# Tuning a minibinder against a Sel1 repeat protein

A phenylalanine sits in unusual company on one helix of our target, its oily ring flanked by a glutamate next door and an aspartate one turn along. The target is a Sel1 repeat family protein from *Avibacterium paragallinarum*, and the binder is an 82-residue minibinder with three helices.

Target sequence: MVLLSFTVLGATPVFSQLNEDLIEQAILSGGEPLQQAFEAADRGEWHKAAKLFPPLAEQGNVGAQFMLAAMFNEGMGVKQDFQQATKWYAKAAEQGLAEAQFSLANAYHEGKGVKTR

Starting binder: DKKRGKKIAIEFLISARKLYRRVKKRINDGDDPDNPQLKTLLLFLRNIIKILLRRLRRDYVDDDDDNEEVEEIIEEYEEELD

Here is the predicted structure of the unmutated complex.
Amino acid sequence: MVLLSFTVLGATPVFSQLNEDLIEQAILSGGEPLQQAFEAADRGEWHKAAKLFPPLAEQGNVGAQFMLAAMFNEGMGVKQDFQQATKWYAKAAEQGLAEAQFSLANAYHEGKGVKTR
Amino acid sequence: DKKRGKKIAIEFLISARKLYRRVKKRINDGDDPDNPQLKTLLLFLRNIIKILLRRLRRDYVDDDDDNEEVEEIIEEYEEELD
Repeated sequence: MVLLSFTVLGATPVFSQLNEDLIEQAILSGGEPLQQAFEAADRGEWHKAAKLFPPLAEQGNVGAQFMLAAMFNEGMGVKQDFQQATKWYAKAAEQGLAEAQFSLANAYHEGKGVKTR
Repeated sequence: DKKRGKKIAIEFLISARKLYRRVKKRINDGDDPDNPQLKTLLLFLRNIIKILLRRLRRDYVDDDDDNEEVEEIIEEYEEELD
């Protein structure tokens, strides 16, 4: 049973490096729907990206979870919503994406979207 | 704090740029230039870099920080992405 696996204060410091194997496996597993979502985001078509990323993120794709979190955090194609951003950052961080772990730590430090009582 | 967050963001940019260049080289050197997995990976890396640059600009250039060094980093990475 994995408990507290996404704790920012883990036993060792988190290095600011992308996990290449995790990212490659997540991208390869997403298929054409994920490619279409990333293409929309790359072209700045944020309303289209906002329709494409949610189902992929719900299915557990770590790349889609990170992108959706960033979109909520910045208000890209969706109304800015820090609670939704930290929710999706947490899911991506739980899968080991270091950048999501950093973004979640920032949210806790700034008190954005992490206090629901 | 702000200095630590800036350092971490720059380190992620460096890591992402290295992987981006490696994937781009594989696409350019490969016999299958339309490899959909490599193209999707490249697109993801472009998006991550753009998100990191947007955050860096907002938090360390536009918010009253005197960070011409950060602005130069952002411009350098933006030029590489086209």

All structures and outcomes here are predicted rather than measured, so real binding may differ. Each variant is built on the template, meaning the best design so far, and compared with it. Mutations always refer to the binder.

## 1. What does p.Gly5Arg do in helix 1?

Gly5 only grazes the target's Phe102. With arginine there, predicted binding is stronger, and this variant becomes the template. Arg5 lightly brushes target residues Phe102, Asn106, His109 and Glu110. Its reach, and a positive charge near Glu110, may explain the gain.

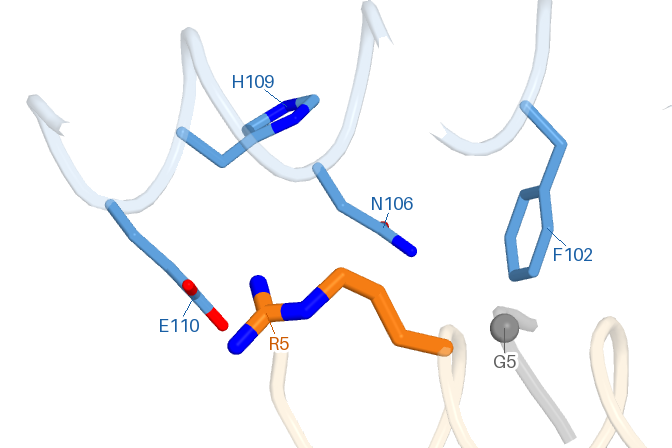
The p.Gly5Arg site, with the old residue gray, the new one orange, and target Phe102, Asn106, His109 and Glu110 blue. Only one of the repeated predictions is pictured each time, with dashes for its possible hydrogen bonds; the discussion ignores those that don't recur across predictions.

## 2. How does p.Phe44Gln fare in helix 2?

Phe44 rests against the target's Phe38 and Gly63. Glutamine comes out far behind in the prediction and is dropped. No reliable bound arrangement emerges, plausibly because a polar amide cannot replace an aromatic ring on this nonpolar surface.

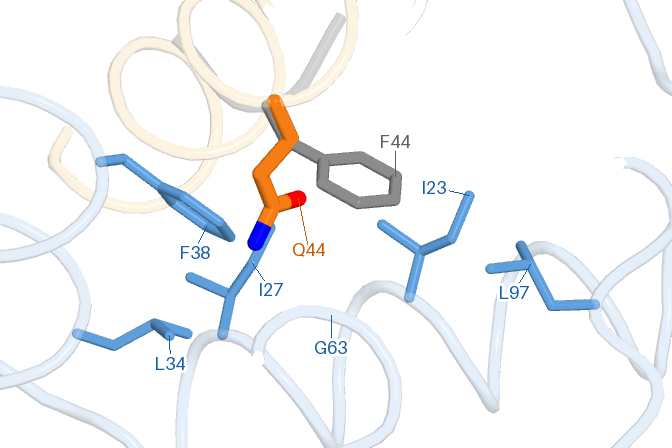
An overlay of p.Phe44Gln among target Ile23, Ile27, Phe38 and Gly63.

## 3. What happens with p.Ile51Met?

Ile51, in helix 2, nestles against target Phe66, Met67 and Ala70. The calculation disfavors methionine, so isoleucine stays. Met51 keeps Ala70 but trades the other partners for the target's Trp46 and Met76, suggesting that the branched side chain fits the original patch better.

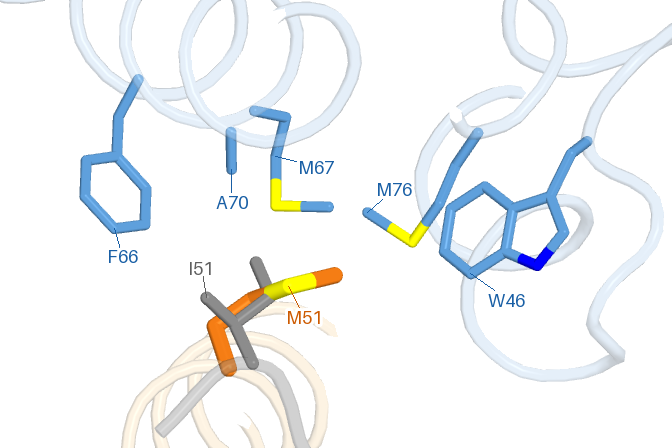
Mutation p.Ile51Met beside target Trp46, Phe66, Met67, Ala70 and Met76.

## 4. Does p.Gln37Trp suit the start of helix 2?

Gln37 makes only glancing contact with target Ile27 and Leu28. Predicted binding is much weaker with tryptophan, and the template stands. The ring lies against both residues, plus target Gly31 and Glu32, so the contacts alone do not explain the loss.

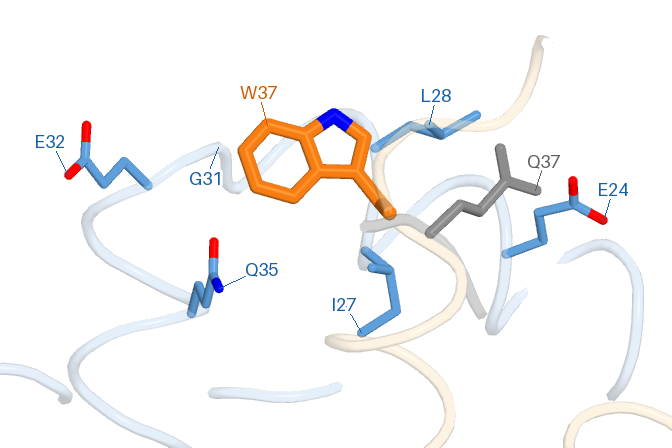
Mutation p.Gln37Trp near target Ile27, Leu28, Gly31 and Glu32.

## 5. What do p.Ser15Ala, p.Thr40Ile and p.Leu41Ile do together?

Ser15, in helix 1, has no steady partner here. In helix 2, Thr40 meets target Ile27, Gln35 and Phe38, and Leu41 also meets Ile27. The trio is strongly disfavored by the calculation and discarded.

The binder docks differently: Ala15 lands on target Phe38 and Glu39, while both isoleucines move to the area around target Phe66. The greasier surface may encourage this rearrangement, but no single mutation can be blamed.

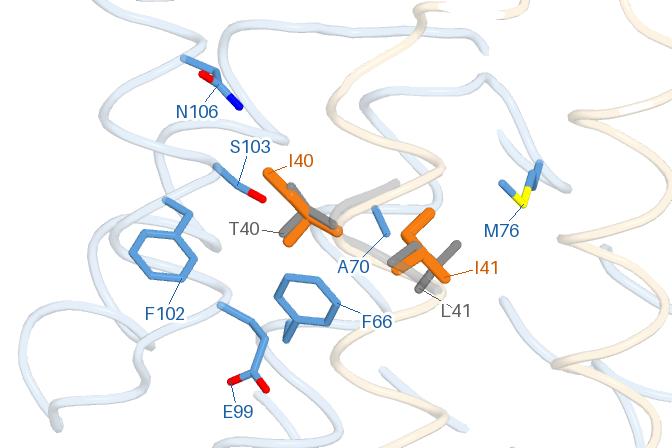
Superimposed binders showing p.Thr40Ile and p.Leu41Ile near target Phe66, Ala70, Glu99 and Phe102.

## 6. How about p.Gln37Lys, p.Arg46Trp and p.Arg55Tyr?

Along helix 2, Gln37 skims target Ile27 and Leu28, Arg46 forms a salt bridge with target Asp42, and Arg55 hydrogen-bonds to target Tyr89 and Ser103. This variant falls far behind in the prediction and is set aside. It has no dependable docking position. Removing both arginines' polar links could contribute, though the mutations cannot be separated.

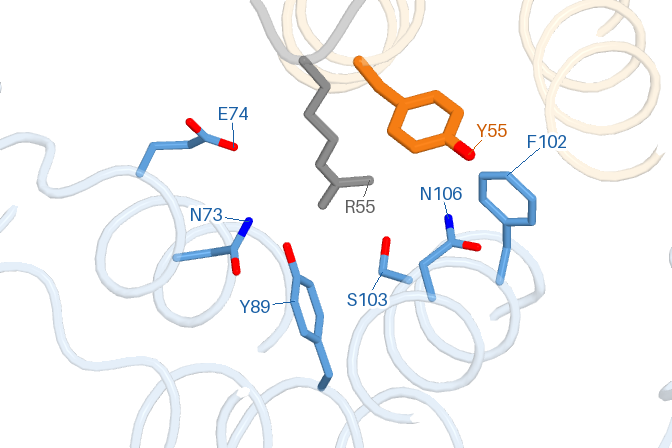
Mutation p.Arg55Tyr with target Asn73, Tyr89, Ser103 and Asn106.

## 7. Does moving a branch matter in p.Leu43Ile?

Leu43, in helix 2, lies against target Glu39 and Asp42. Its isomer gives weaker predicted binding, so leucine remains. Ile43 keeps both contacts and adds target Phe38, leaving no obvious cause. Branching next to the backbone may suit the helix less well.

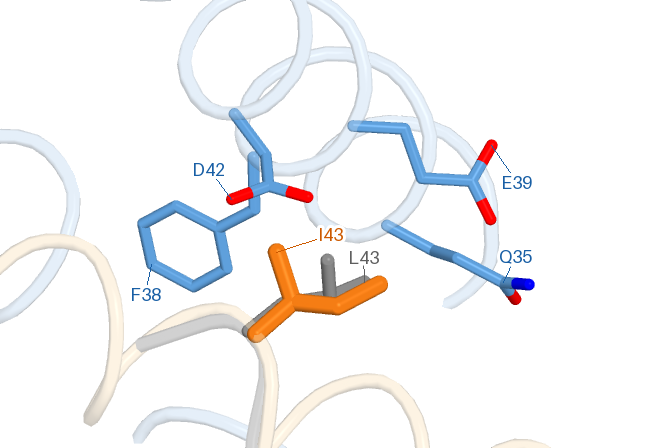
Mutation p.Leu43Ile beside target Gln35, Phe38, Glu39 and Asp42.

## 8. What does the charge in p.Leu41Lys change?

Leu41 leans on the target's Ile27. Lysine is favored by the calculation and joins the template. It retains that contact and forms salt bridges with target Glu20 and Glu24. Lysine probably suits this boundary because its carbon chain covers the nonpolar residue while its tip reaches the acids.

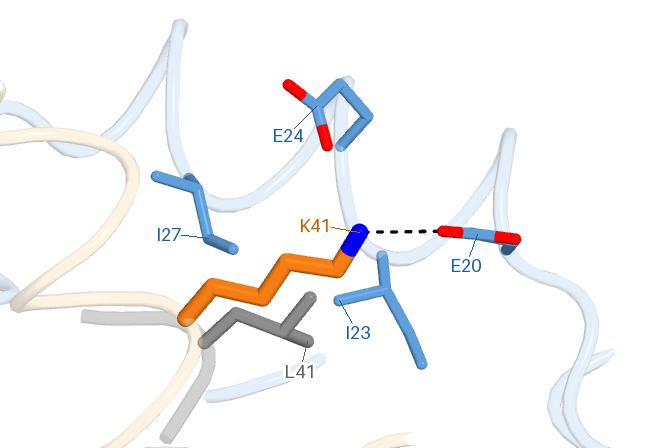
Mutation p.Leu41Lys facing target Glu20, Ile23, Glu24 and Ile27.

## 9. What follows from p.Arg54Ile?

Arg54, in helix 2, forms a salt bridge with target Glu74 and touches target Met76. Predicted binding is about the same with isoleucine, and the template is unchanged. Ile54 still touches Glu74 without pairing charges, so the bridge seems to add little.

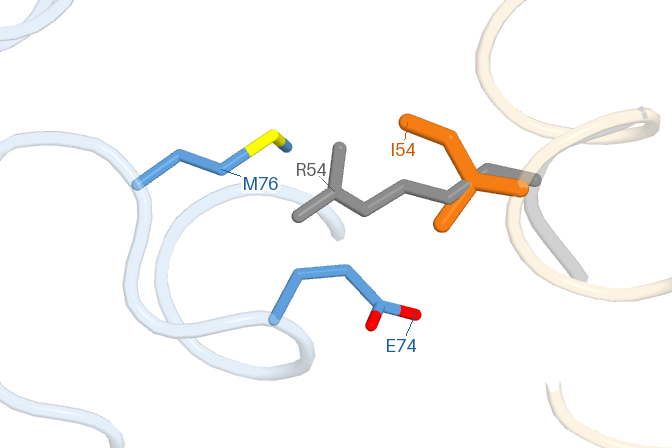
Mutation p.Arg54Ile next to target Glu74 and Met76.

## 10. And what about p.Arg54Lys?

This swap preserves the positive charge that Arg54 holds beside target Glu74 and Met76. The prediction comes out roughly level, and arginine stays. Lys54 contacts Glu74 with no salt bridge, again suggesting a tolerant position.

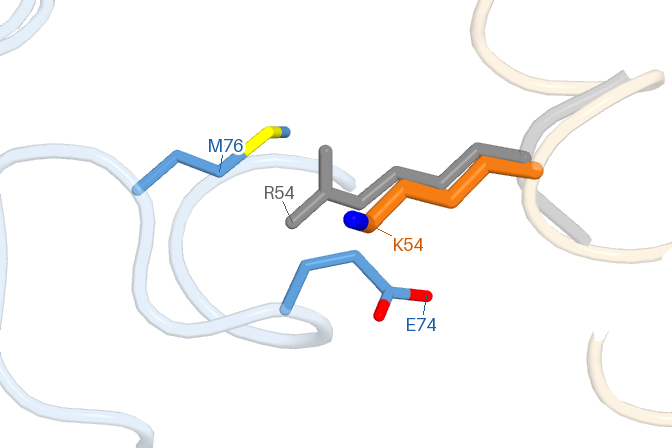
Target Glu74 and Met76 alongside p.Arg54Lys.

## 11. How do p.Ser15Asn, p.Arg55Gln and p.Asn67Arg combine?

In the current template, Ser15 hydrogen-bonds to the backbone of target Leu18, and Arg55 grazes target Asn73, Ser103 and Asn106. Asn67, in helix 3, has no steady target contact. The variant comes out ahead in the prediction, and all three mutations carry forward.

Asn15 just brushes target Ser16, Gln55 hydrogen-bonds to target Tyr89, and Arg67 remains unengaged. The glutamine's bond may help, but its share of the gain is unknown.

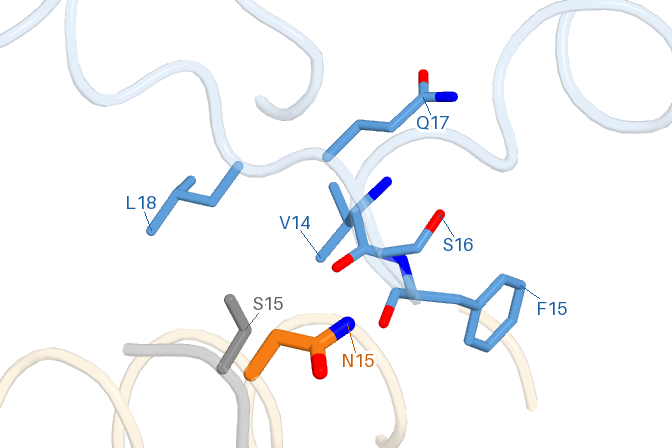
Mutation p.Ser15Asn near target Phe15, Ser16, Gln17 and Leu18.

## 12. What comes of p.Glu11Asp, p.Phe12Pro and p.Phe44Ser?

In helix 1, Glu11 has no regular partner, while Phe12 covers target Ala98, Glu99 and Phe102. Phe44 sits against target Ile23, Phe38 and Gly63. Predicted binding is far weaker, and none of the mutations is kept.

The binder shifts. Asp11 stays unengaged, Pro12 loses Ala98, and Ser44 retains only Phe38. Losing two rings and putting proline in a helix are both plausible causes.

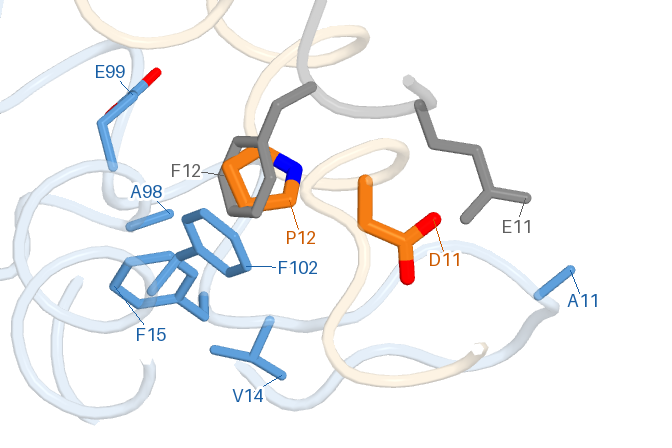
Mutations p.Phe12Pro and p.Glu11Asp with target Phe15, Ala98, Glu99 and Phe102.

## 13. Where do p.Arg4Lys, p.Asn47Tyr and p.Ile51Ala lead?

Arg4 makes no lasting target contact. Asn47, in helix 2, hydrogen-bonds to the target backbone at Phe38 and Asp42 and touches target Met67, while Ile51 meets target Phe66, Met67 and Ala70. The calculation disfavors the combination, so the template holds.

Lys4 finds no partner. Tyr47 bonds to the backbone of target Ala41 and reaches target Trp46, Ala51 keeps only Phe66, and the binder's Lys50 loses its links to Asp42. Disturbed polar contacts and thinner packing may both matter.

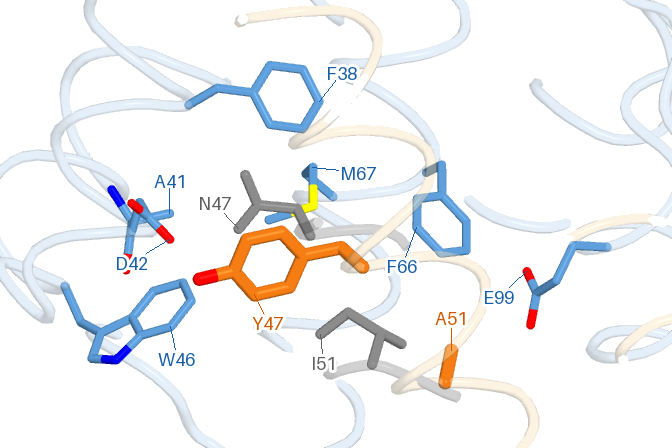
Mutations p.Asn47Tyr and p.Ile51Ala among target Phe38, Ala41, Asp42, Trp46, Phe66 and Met67.

## 14. How does p.Asn15Met compare?

Asn15 lightly contacts the target's Ser16. Methionine comes out behind in the prediction and is not adopted. It finds no steady partner, and contacts elsewhere are both gained and lost. An exposed nonpolar side chain may carry a cost, but the cause is unclear.

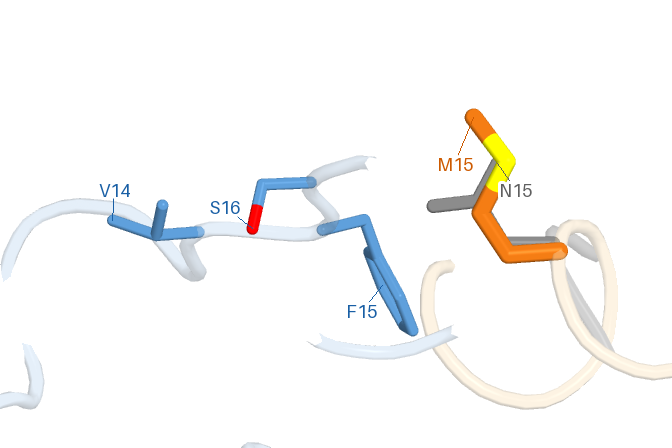
Mutation p.Asn15Met beside target Val14, Phe15 and Ser16.

## 15. What is the effect of p.Phe12Met, p.Ile48Met and p.Asp59Leu?

Phe12 covers target Ala98, Glu99 and Phe102. In helix 2, Ile48 touches target Phe66, and Asp59 sits near another negative charge, target Glu110. Predicted binding is stronger, making this variant the template.

Met12 keeps the ring's partners and adds target Ser16, Met48 spans Phe66 and Glu99, and Leu59 skims target Phe102 and Asn106. Flexible packing and relief of charge repulsion are possible reasons, though neither is isolated here.

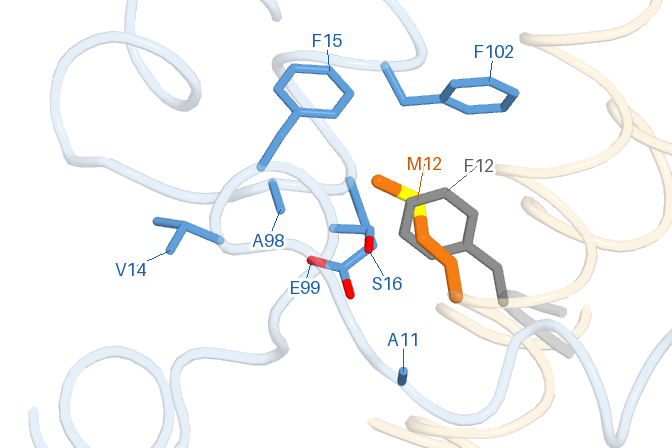
Mutation p.Phe12Met with target Ser16, Ala98, Glu99 and Phe102.

## 16. How does a ring fare in p.Met48Phe?

Met48 lies across target Phe66 and Glu99. Phenylalanine is disfavored by the calculation, so methionine stays. Phe48 keeps both partners and adds target Leu18, but the binder's Leu43 loses contact with target Phe38. The rigid ring may nudge helix 2 out of its best fit.

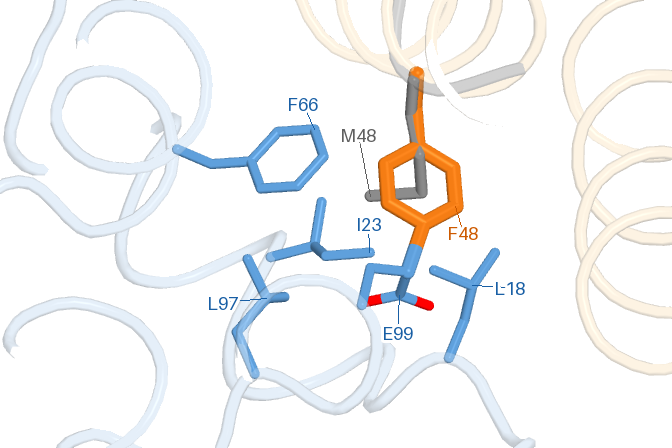
Mutation p.Met48Phe among target Leu18, Ile23, Phe66 and Glu99.

## 17. What does p.Arg4Ile bring?

Arg4, early in helix 1, has no stable contact with the target. Predicted binding hardly changes, and the template is retained. Ile4 makes no steady contact either, which probably explains the tie.

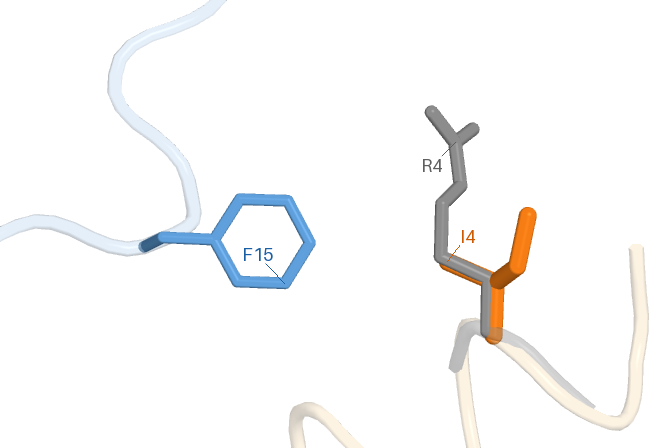
The p.Arg4Ile site with target Phe15.

## What does this target want from a binder?

The best design is variant 15, which comes out far ahead of the start in the prediction. It carries p.Gly5Arg, p.Phe12Met, p.Ser15Asn, p.Leu41Lys, p.Ile48Met, p.Arg55Gln, p.Asp59Leu and p.Asn67Arg.

Final binder: DKKRRKKIAIEMLINARKLYRRVKKRINDGDDPDNPQLKTKLLFLRNMIKILLRQLRRLYVDDDDDREEVEEIIEEYEEELD

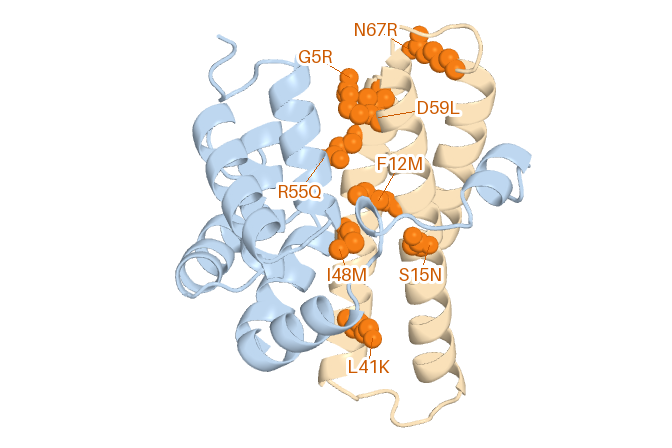
The final complex, with the target pale blue, the binder pale orange, and side chains that differ from the start as orange spheres.

The predictions favor a nonpolar stripe along helix 2: aromatic Phe44 against target Ile23, Phe38 and Gly63, and branched Ile51 against target Phe66, Met67 and Ala70. Shape counts, with leucine preferred to isoleucine at binder position 43 and methionine to phenylalanine at 48. From helix 1, Met12 covers the target's Ala98, Glu99 and Phe102.

Around that stripe, they favor polar and positive side chains. Lys41 pairs with target Glu20 and Glu24, and Arg5 reaches target Phe102, Asn106 and His109, each a predicted gain on its own. Support is less direct for keeping Arg46, Asn47 and Lys50 near target Asp42, for glutamine at 55, and for avoiding an acid at 59, since it comes from combined mutations. Binder positions 4 and 54 tolerate the single swaps tried.

The calculations argue against a polar residue at binder position 44, tryptophan at 37, methionine at 15 or 51, and, less certainly, proline within helix 1. Several disfavored side chains touch more of the target than those they replace, so the predictions appear to reward matching shape and charge over extra contact alone.